# Mutating a minibinder against the FMN reductase NtaB

The surface this binder covers on NtaB, a bacterial NADH-dependent FMN reductase, is chemically mixed. Its strands present alanines and aromatic rings, its helices carry positively charged side chains, and its loops offer backbone groups and small polar residues for hydrogen bonding.

Target sequence: MSNLWTNQDLDPAMLRKAFGVFPTGVVAVAAEVDGALTGLAASSFTSVSLDPPLVSFSVANTSKTWPDLRRAAHLGVTILADHHSDVCRQLAGPVDHRFDGIALKASEEGAVTLNEGLARFDTTIYREVEAGDHIIVLLELHAVEHPESGSPLIFHKSGFGRLAV

Starting minibinder, 91 residues: SRDLEFLEKMIELIEEFVEEAPAAEDFIDEMLDLFEEYGGMDDEDLEEFYEYLENVKENHAGDERQLRLAIGVVIGEVAERAEELVEELSQ

Modelled complex:
Amino acid sequence: MSNLWTNQDLDPAMLRKAFGVFPTGVVAVAAEVDGALTGLAASSFTSVSLDPPLVSFSVANTSKTWPDLRRAAHLGVTILADHHSDVCRQLAGPVDHRFDGIALKASEEGAVTLNEGLARFDTTIYREVEAGDHIIVLLELHAVEHPESGSPLIFHKSGFGRLAV
Amino acid sequence: SRDLEFLEKMIELIEEFVEEAPAAEDFIDEMLDLFEEYGGMDDEDLEEFYEYLENVKENHAGDERQLRLAIGVVIGEVAERAEELVEELSQ
Repeated sequence: MSNLWTNQDLDPAMLRKAFGVFPTGVVAVAAEVDGALTGLAASSFTSVSLDPPLVSFSVANTSKTWPDLRRAAHLGVTILADHHSDVCRQLAGPVDHRFDGIALKASEEGAVTLNEGLARFDTTIYREVEAGDHIIVLLELHAVEHPESGSPLIFHKSGFGRLAV
Repeated sequence: SRDLEFLEKMIELIEEFVEEAPAAEDFIDEMLDLFEEYGGMDDEDLEEFYEYLENVKENHAGDERQLRLAIGVVIGEVAERAEELVEELSQ
């Protein structure tokens, strides 16, 4: 067997480089909480289960957004299209303007999804799992909408890209 | 020139971020320090970048993944702008 793993320090910079080579999509997780829109972008989305229908994302223990967002009755999840990089910029920006001008839909339960996403999910928290310096959030799906076309926003090596066509 | 030196240091920080994956908060701090050391530059896109990084740091301090994602949104565009300005100043 290869000894690539022996005598190596797992320092954070090496881990960040190694993790970065794995390309991901990007999702927005958003809801209306106490009459205000709140949400975050995440590159950690994955499918988990079909029965029950579950997806997951992870959030840092130090997140300033998750404590408020987790109070939502329902959470909207949107898989972002390649034209949504400006939405990601805005979600990373000032808290009081994060959703200004963004085309979105809010359900009666407060789930917020973005128009023109590749897929939109209405969800509730199934479980939160402590995982080192993060929490893995499992979400149970209650509704899904997905158009048949579109190209994803890609996050790879700390930059945004798109699929070649 | 002083503007050229500023831009070249900015490009070096960006290249290091992409190639060496330093902590995102360290990159932001070094970039903000660079702007403050040189007084920035009279360019609307670079002024917007400075303000963006201040907000990102305030909103996501200690959240490496959010900081890294937020930098990823803008870093390609900023690198291109900085290189354009270097070329303009080098004529």

The structures and outcomes described here are computed predictions, plausible but untested by experiment. The binder meets the target mainly through its third and fourth helices and the loop joining them. Each mutant is made from the best design so far, called the incumbent, and compared with it.

## Ala21→Tyr

The Ala21→Tyr mutant is weighed against the starting design, and its predicted binding is judged equivalent. Binder Ala21 lies in a loop, resting against target Arg16 and Lys17 and hydrogen bonding to Arg16 through its backbone. Tyrosine preserves all of this and also reaches target Lys157. A ring can lie along a lysine's hydrocarbon stem, but that seems worth little here, and alanine stays.

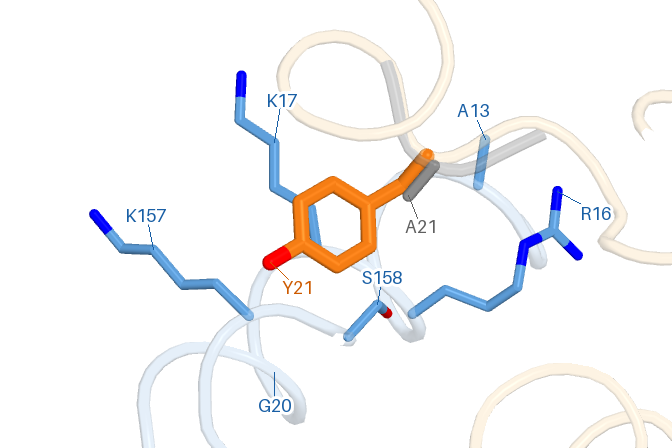
Ala21→Tyr, with the old side chain in gray, the new one in orange, and target residues including Arg16, Lys17 and Lys157 in blue. In every panel, a dashed line is a polar contact in that particular model; the text follows the consensus of the predictions, so the two can differ.

## Ala21→Val, Arg65→Pro and Leu69→Val

With Ala21→Val, Arg65→Pro and Leu69→Val, predicted affinity falls. Val21 makes the same contacts as alanine. In the binder's fourth helix, Pro65 still meets target His134 but loses arginine's hydrogen bond to target Ser58, while the shorter Val69 touches target Phe155 and Phe160 without reaching Ala41. Thinner packing or proline's backbone constraints could be responsible, but the effects cannot be separated.

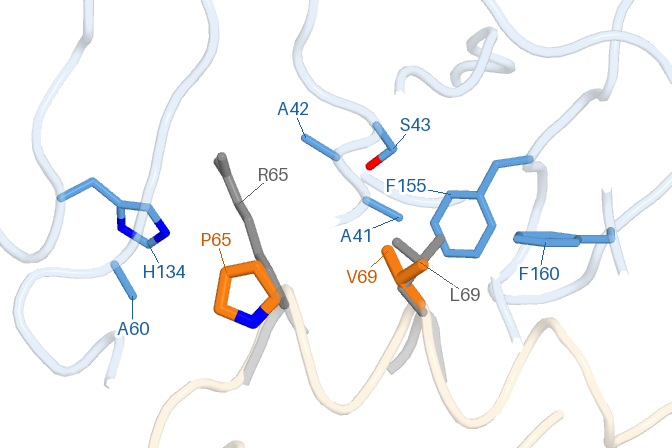
Leu69→Val and Arg65→Pro near target Ala41, His134, Phe155 and Phe160.

## Pro22→Gln, Asn55→Phe and Glu64→Asp

Together, Pro22→Gln, Asn55→Phe and Glu64→Asp are expected to impair binding. Binder loop position 22 only grazes target Arg16 either way, and position 55 in the third helix stays against target Pro94. The clearest change is in the fourth helix, where Asp64, a carbon shorter than glutamate, loses the salt bridge to Arg16. Binder Ala21 also loses its packing and Asn59 its hydrogen bond, which new contacts from binder Glu20 to target Lys157 and Ser158 apparently fail to offset.

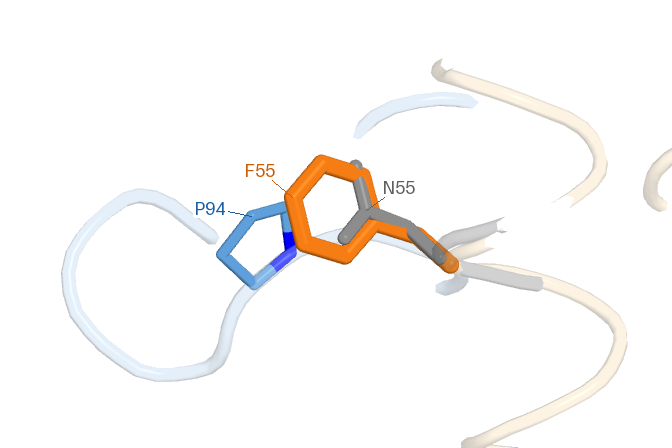
Asn55→Phe beside target Pro94.

## Arg65→His

For the Arg65→His mutant, computed affinity stays level with the incumbent's. Arginine hydrogen bonds to target Ser58 and leans on His134, whereas histidine bonds to and rests against target Ser43. Binder Tyr52 also slips off target Ala92. One polar contact appears to substitute for another, and the starting design stands.

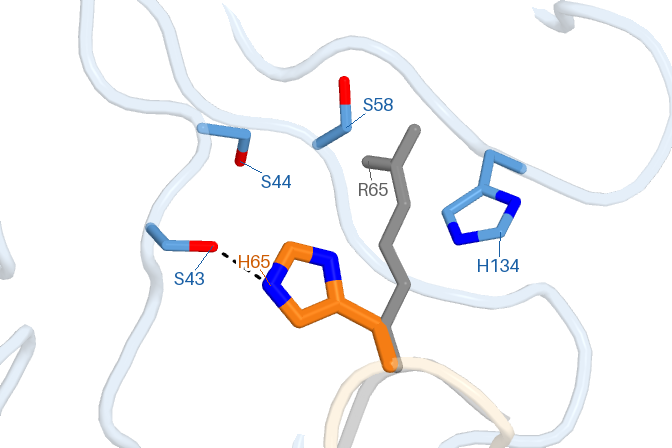
Arg65→His among target Ser43, Ser58 and His134.

## Arg65→Ser

Set against the incumbent, the Arg65→Ser mutant is predicted to bind better. Serine gives up the bond to target Ser58 and forms one with target His134. Farther along the helix, binder Gly72 gains a backbone-to-backbone hydrogen bond with target Phe160. A small polar residue may let the helix settle more comfortably than arginine or histidine does. This mutant becomes the incumbent.

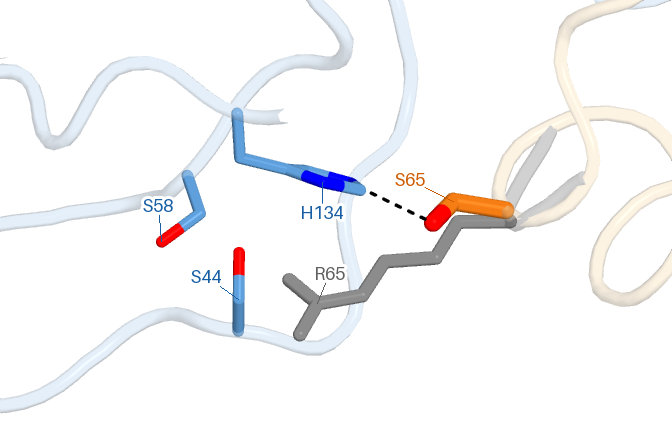
Arg65→Ser with target Ser44, Ser58 and His134.

## Asp45→Glu

With Asp45→Glu, modelled affinity stays where it was. This position in the binder's third helix makes no lasting contact with the target as either residue. Lengthening the side chain while keeping its charge has little to act on, and the mutation is not kept.

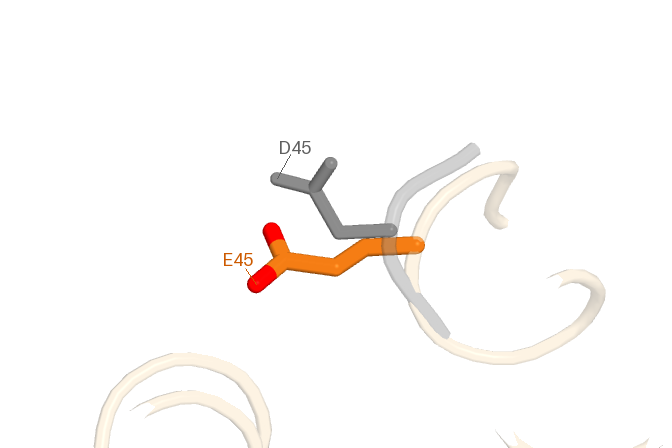
Asp45→Glu, with no target residue near enough to be drawn.

## Glu58→Gln, Asn59→Gln and Gly72→Trp

The combination of Glu58→Gln, Asn59→Gln and Gly72→Trp is expected to impair binding severely. In the binder's third helix, Gln58 retains the backbone bond to target Lys64, while Gln59 trades a hydrogen bond to target Gly93 for contact with Pro94. Trp72 lies against target Leu153, Ile154 and Phe155, but glycine's backbone bond to target Phe160 disappears, as does the bond from binder Ser65 to target His134.

The large ring may wedge the fourth helix out of place, although no mutant tests it alone. New contacts do not necessarily mean a better fit.

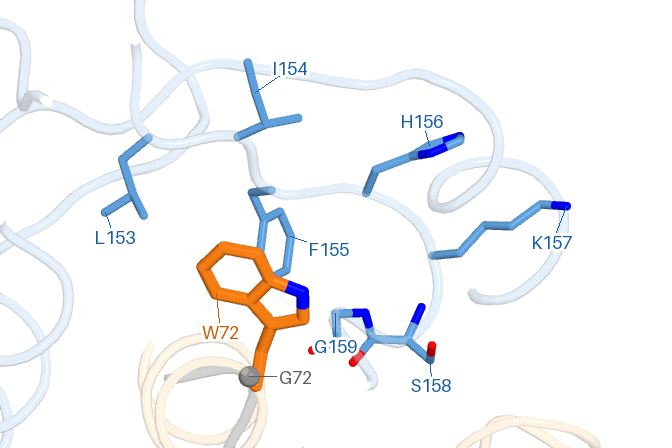
Gly72→Trp beside target Leu153, Ile154 and Phe155.

## Glu19→Gln, Gln66→Leu and Gly72→Gln

For the mutant carrying Glu19→Gln, Gln66→Leu and Gly72→Gln, predicted affinity falls sharply. No reliable bound arrangement emerges, so only the old contacts offer clues. Binder Glu19, in the first helix, merely brushes target Lys17. In the fourth helix, Gln66 hydrogen bonds to the backbone of target Ala41, which a leucine side chain cannot do, and Gly72 sits close to the backbone of target Phe160. A lost polar anchor, crowding at position 72, or both could explain the result.

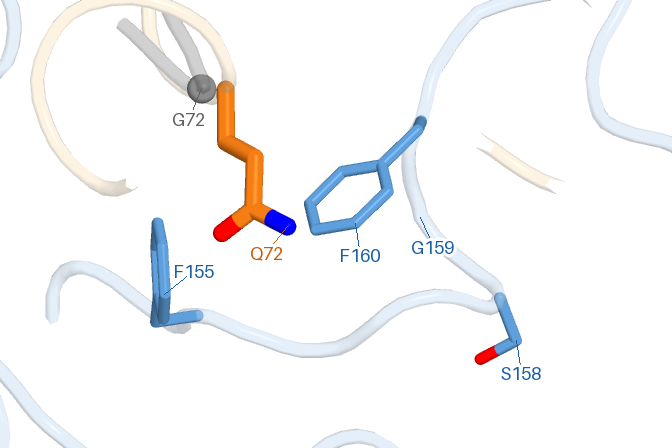
Gly72→Gln near target Phe155, Ser158, Gly159 and Phe160.

## Leu69→Phe, Val73→Tyr and Ile75→Tyr

When the mutant with Leu69→Phe, Val73→Tyr and Ile75→Tyr is compared with the incumbent, its predicted binding is judged worse. All three put rings on the binder's fourth helix. Phe69 adds contacts with target Val26 and Ser43, Tyr73 leaves target Cys88 and reaches Ser85 and Asp86, and Tyr75 remains peripheral. Meanwhile binder Ser65 loses its bond to target His134, and binder Ala21 and Tyr52 lose some packing. The added bulk seems to disturb how the binder sits.

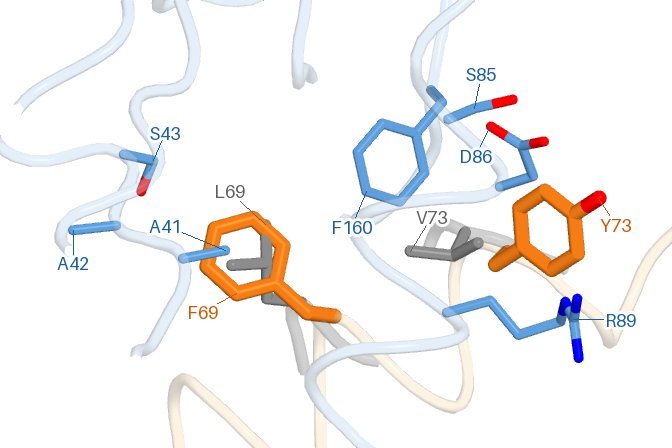
Leu69→Phe and Val73→Tyr with target Ala41, Ser43, Ser85, Arg89 and Phe160.

## Glu48→Asp, Val73→Ala and Val74→Ala

With Glu48→Asp, Val73→Ala and Val74→Ala, computed affinity rises. In the fourth helix, Ala73 keeps valine's contacts with target Cys88, Arg89 and Phe160 and adds a backbone hydrogen bond to Arg89, which Ala74 still touches. Binder Glu20 gains a salt bridge with target Lys17. There are losses too: Asp48 in the third helix lacks glutamate's salt bridge to Arg89, and binder Gly72 no longer bonds to Phe160.

Alanine favors helices and may give the target's arginine room to approach the binder backbone, but no single mutation can take the credit. All three join Ser65 in the incumbent.

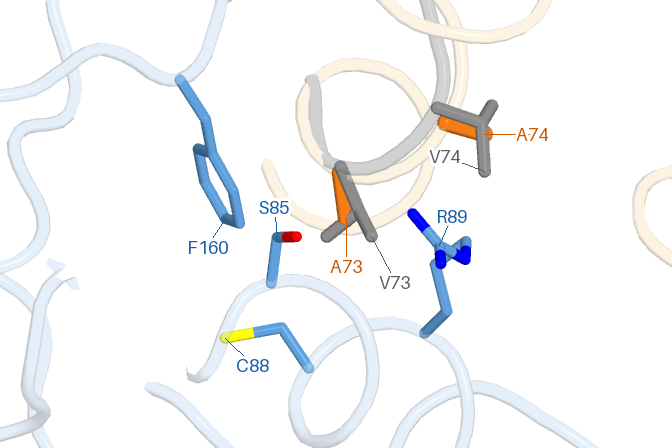
Val73→Ala and Val74→Ala facing target Ser85, Cys88, Arg89 and Phe160.

## Asn59→Tyr

Asn59→Tyr is expected to make no real difference to binding. At the end of the binder's third helix, asparagine hydrogen bonds to the backbone of target Gly93. Tyrosine instead lies against target Val95 and Arg98. The new packing seems roughly to repay the lost bond, and the incumbent keeps Asn59.

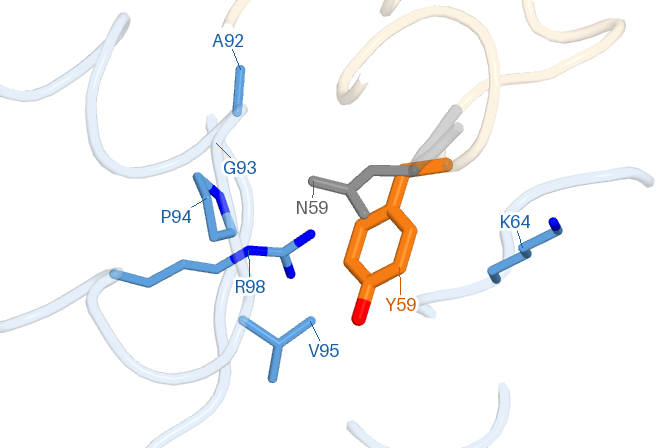
Asn59→Tyr near target Gly93, Val95 and Arg98.

## Ala23→Gln

For the Ala23→Gln mutant, predicted affinity stays level. This binder loop residue only skims target Arg16, even with the longer polar side chain. Binder Arg68 shifts its packing from target Arg16 to Ser158 with no evident benefit, so the mutation is dropped.

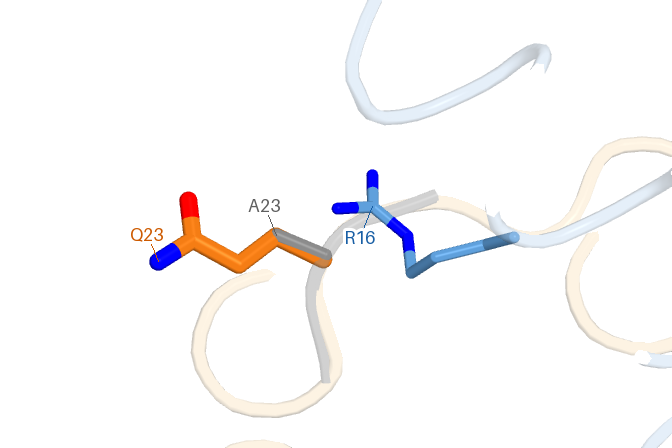
Ala23→Gln near target Arg16.

## Ala70→Leu

Weighed against the incumbent, the Ala70→Leu mutant is predicted to bind about equally well. Leucine extends from the fourth helix onto target Ala92, which alanine hardly reaches, and binder Gly72 regains its bond to target Phe160. However, binder Val56 loses its packing on Ala92, binder His60 its hydrogen bond to that residue, and binder Asn55 its contact with target Pro94. Leucine appears to displace about as much as it adds, and it is not kept.

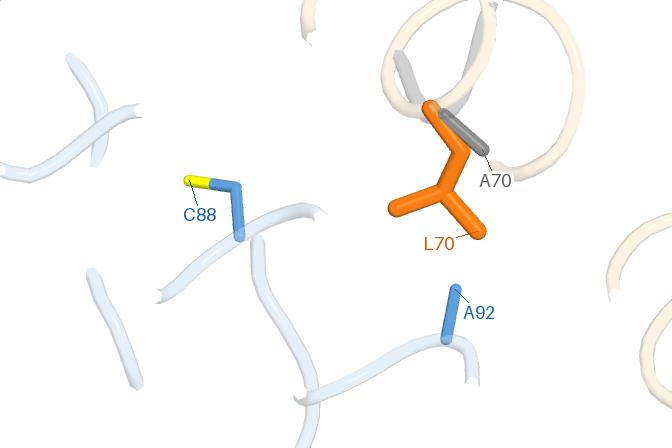
Ala70→Leu beside target Cys88 and Ala92.

## Ala61→Pro

With Ala61→Pro, modelled affinity rises. Position 61 lies in the loop between the binder's third and fourth helices. Alanine scarcely meets target Lys64, whereas the proline ring rests against it. Binder Leu69 also gains contact with target Val26, though binder Tyr52 leaves target Ala92. Because proline restricts the backbone, it may hold the loop in a suitable shape as well as adding nonpolar contact. Pro61 is carried forward.

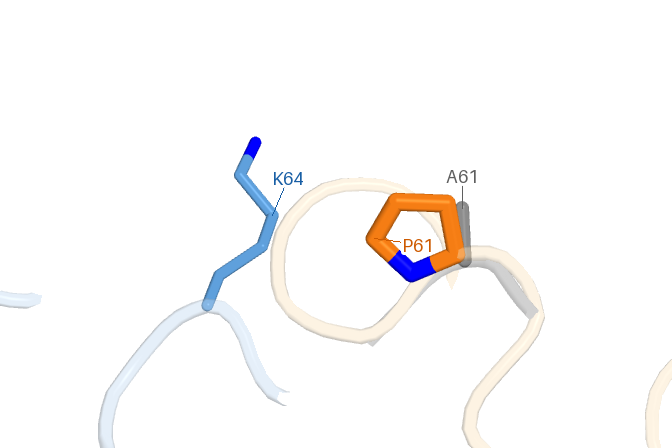
Ala61→Pro beside target Lys64.

## Leu69→Lys, Ala74→Glu and Glu77→Met

Leu69→Lys, Ala74→Glu and Glu77→Met together are expected to impair binding greatly. Lys69 brings a charge among target Ala41, Ala42, Phe155 and Phe160, whose nonpolar side chains offer little compensation for shedding water. Farther along the fourth helix, Met77 forfeits the salt bridge to target Arg89, and Glu74 touches that arginine without replacing the bridge. Binder Glu20, Ser65 and Ala73 also lose polar contacts. Both the buried charge and the broken bridge are plausible causes.

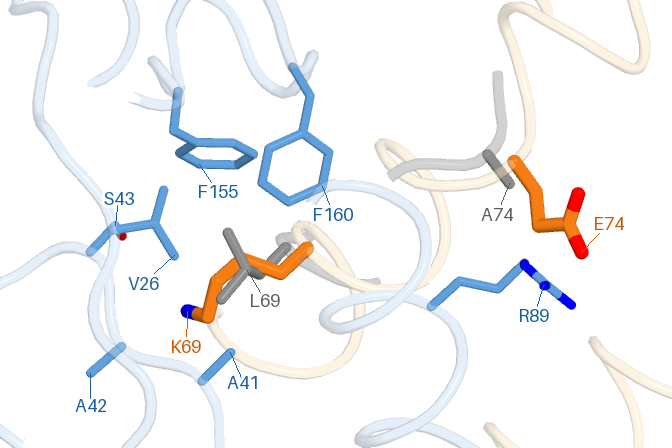
Leu69→Lys and Ala74→Glu with target Ala41, Ala42, Arg89, Phe155 and Phe160.

## Tyr52→Asp

For the Tyr52→Asp mutant, computed affinity falls below the incumbent's. Tyrosine, on the binder's third helix, lies against target Arg89. Aspartate forms a salt bridge with it instead, and the backbone bond from binder Ala73 to Arg89 is lost. Pairing opposite charges looks attractive, but the ring may do more by supporting the arginine and positioning it for other partners.

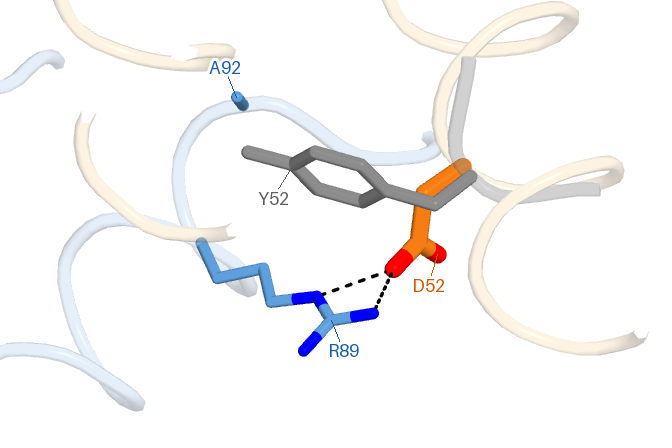
Tyr52→Asp near target Arg89 and Ala92.

## Asp63→Leu

The Asp63→Leu mutant is compared with the incumbent, and its predicted binding is judged far worse. Binder Asp63 makes only glancing contact with target Ala60, Thr62 and Ser63, and the mutant cannot be placed reliably on the target, so contacts do not explain the loss. Aspartate just ahead of a helix often caps it by accepting hydrogen bonds from the backbone. Asp63 may do this for the fourth helix, a job leucine cannot take over.

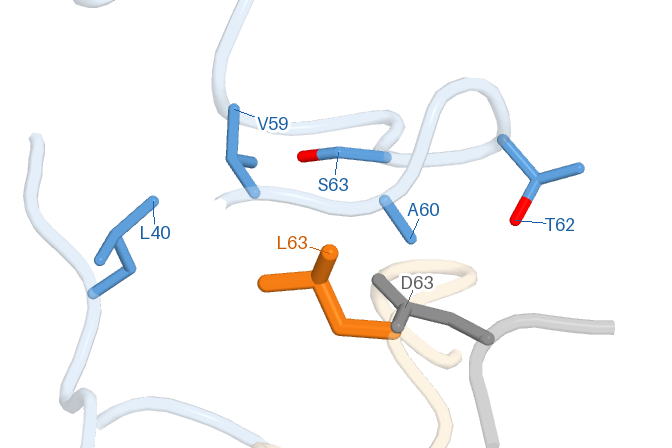
Asp63→Leu near target Leu40, Ala60, Thr62 and Ser63.

## The resulting design

The best design overall carries Glu48→Asp, Ala61→Pro, Arg65→Ser, Val73→Ala and Val74→Ala. It is predicted to bind far better than the starting design, and its interface is modelled with confidence.

Final sequence: SRDLEFLEKMIELIEEFVEEAPAAEDFIDEMLDLFEEYGGMDDEDLEDFYEYLENVKENHPGDESQLRLAIGAAIGEVAERAEELVEELSQ

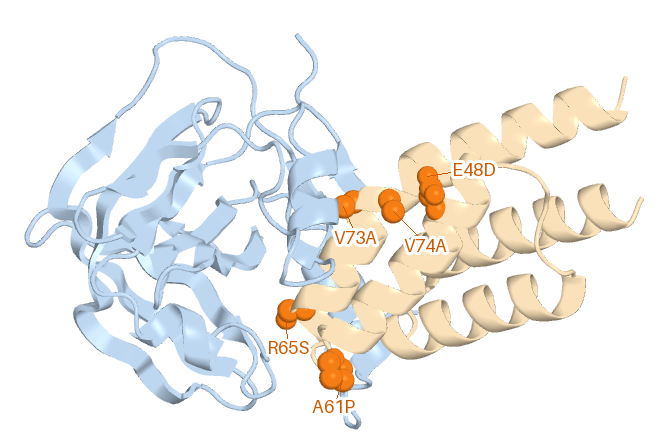
The whole final complex, with the target in pale blue, the binder in pale orange, and side chains that differ from the start as orange spheres.

## What NtaB wants from a binder

The predictions favor a closely fitting fourth helix. Binder Leu69 supplies a medium-sized hydrophobic side chain for target Val26, Ala41, Ala42, Phe155 and Phe160. Around it, small residues are preferred: a polar serine at 65 and, on evidence from combined mutations only, glycine at 72 and alanine at 73 and 74. In the preceding loop, the predictions favor proline at 61 and aspartate at 63.

The favored design also satisfies the target's polar groups. Target Arg89 receives aromatic packing from binder Tyr52, a backbone hydrogen bond from Ala73 and a salt bridge from Glu77. Binder Glu64 and Glu20 pair with target Arg16 and Lys17, and binder Gln66 bonds to the backbone of target Ala41.

The predictions argue against replacing binder Asp63 with leucine or trading the Tyr52 ring for a short acid. Less directly, they discourage bulk at binder positions 72 and 73, a charge or a change of size at 69, and removing the polar contacts of 64, 66 and 77. Larger side chains at 21, 23, 59 and 70 bring no predicted gain, so any new contact should be weighed against those it displaces.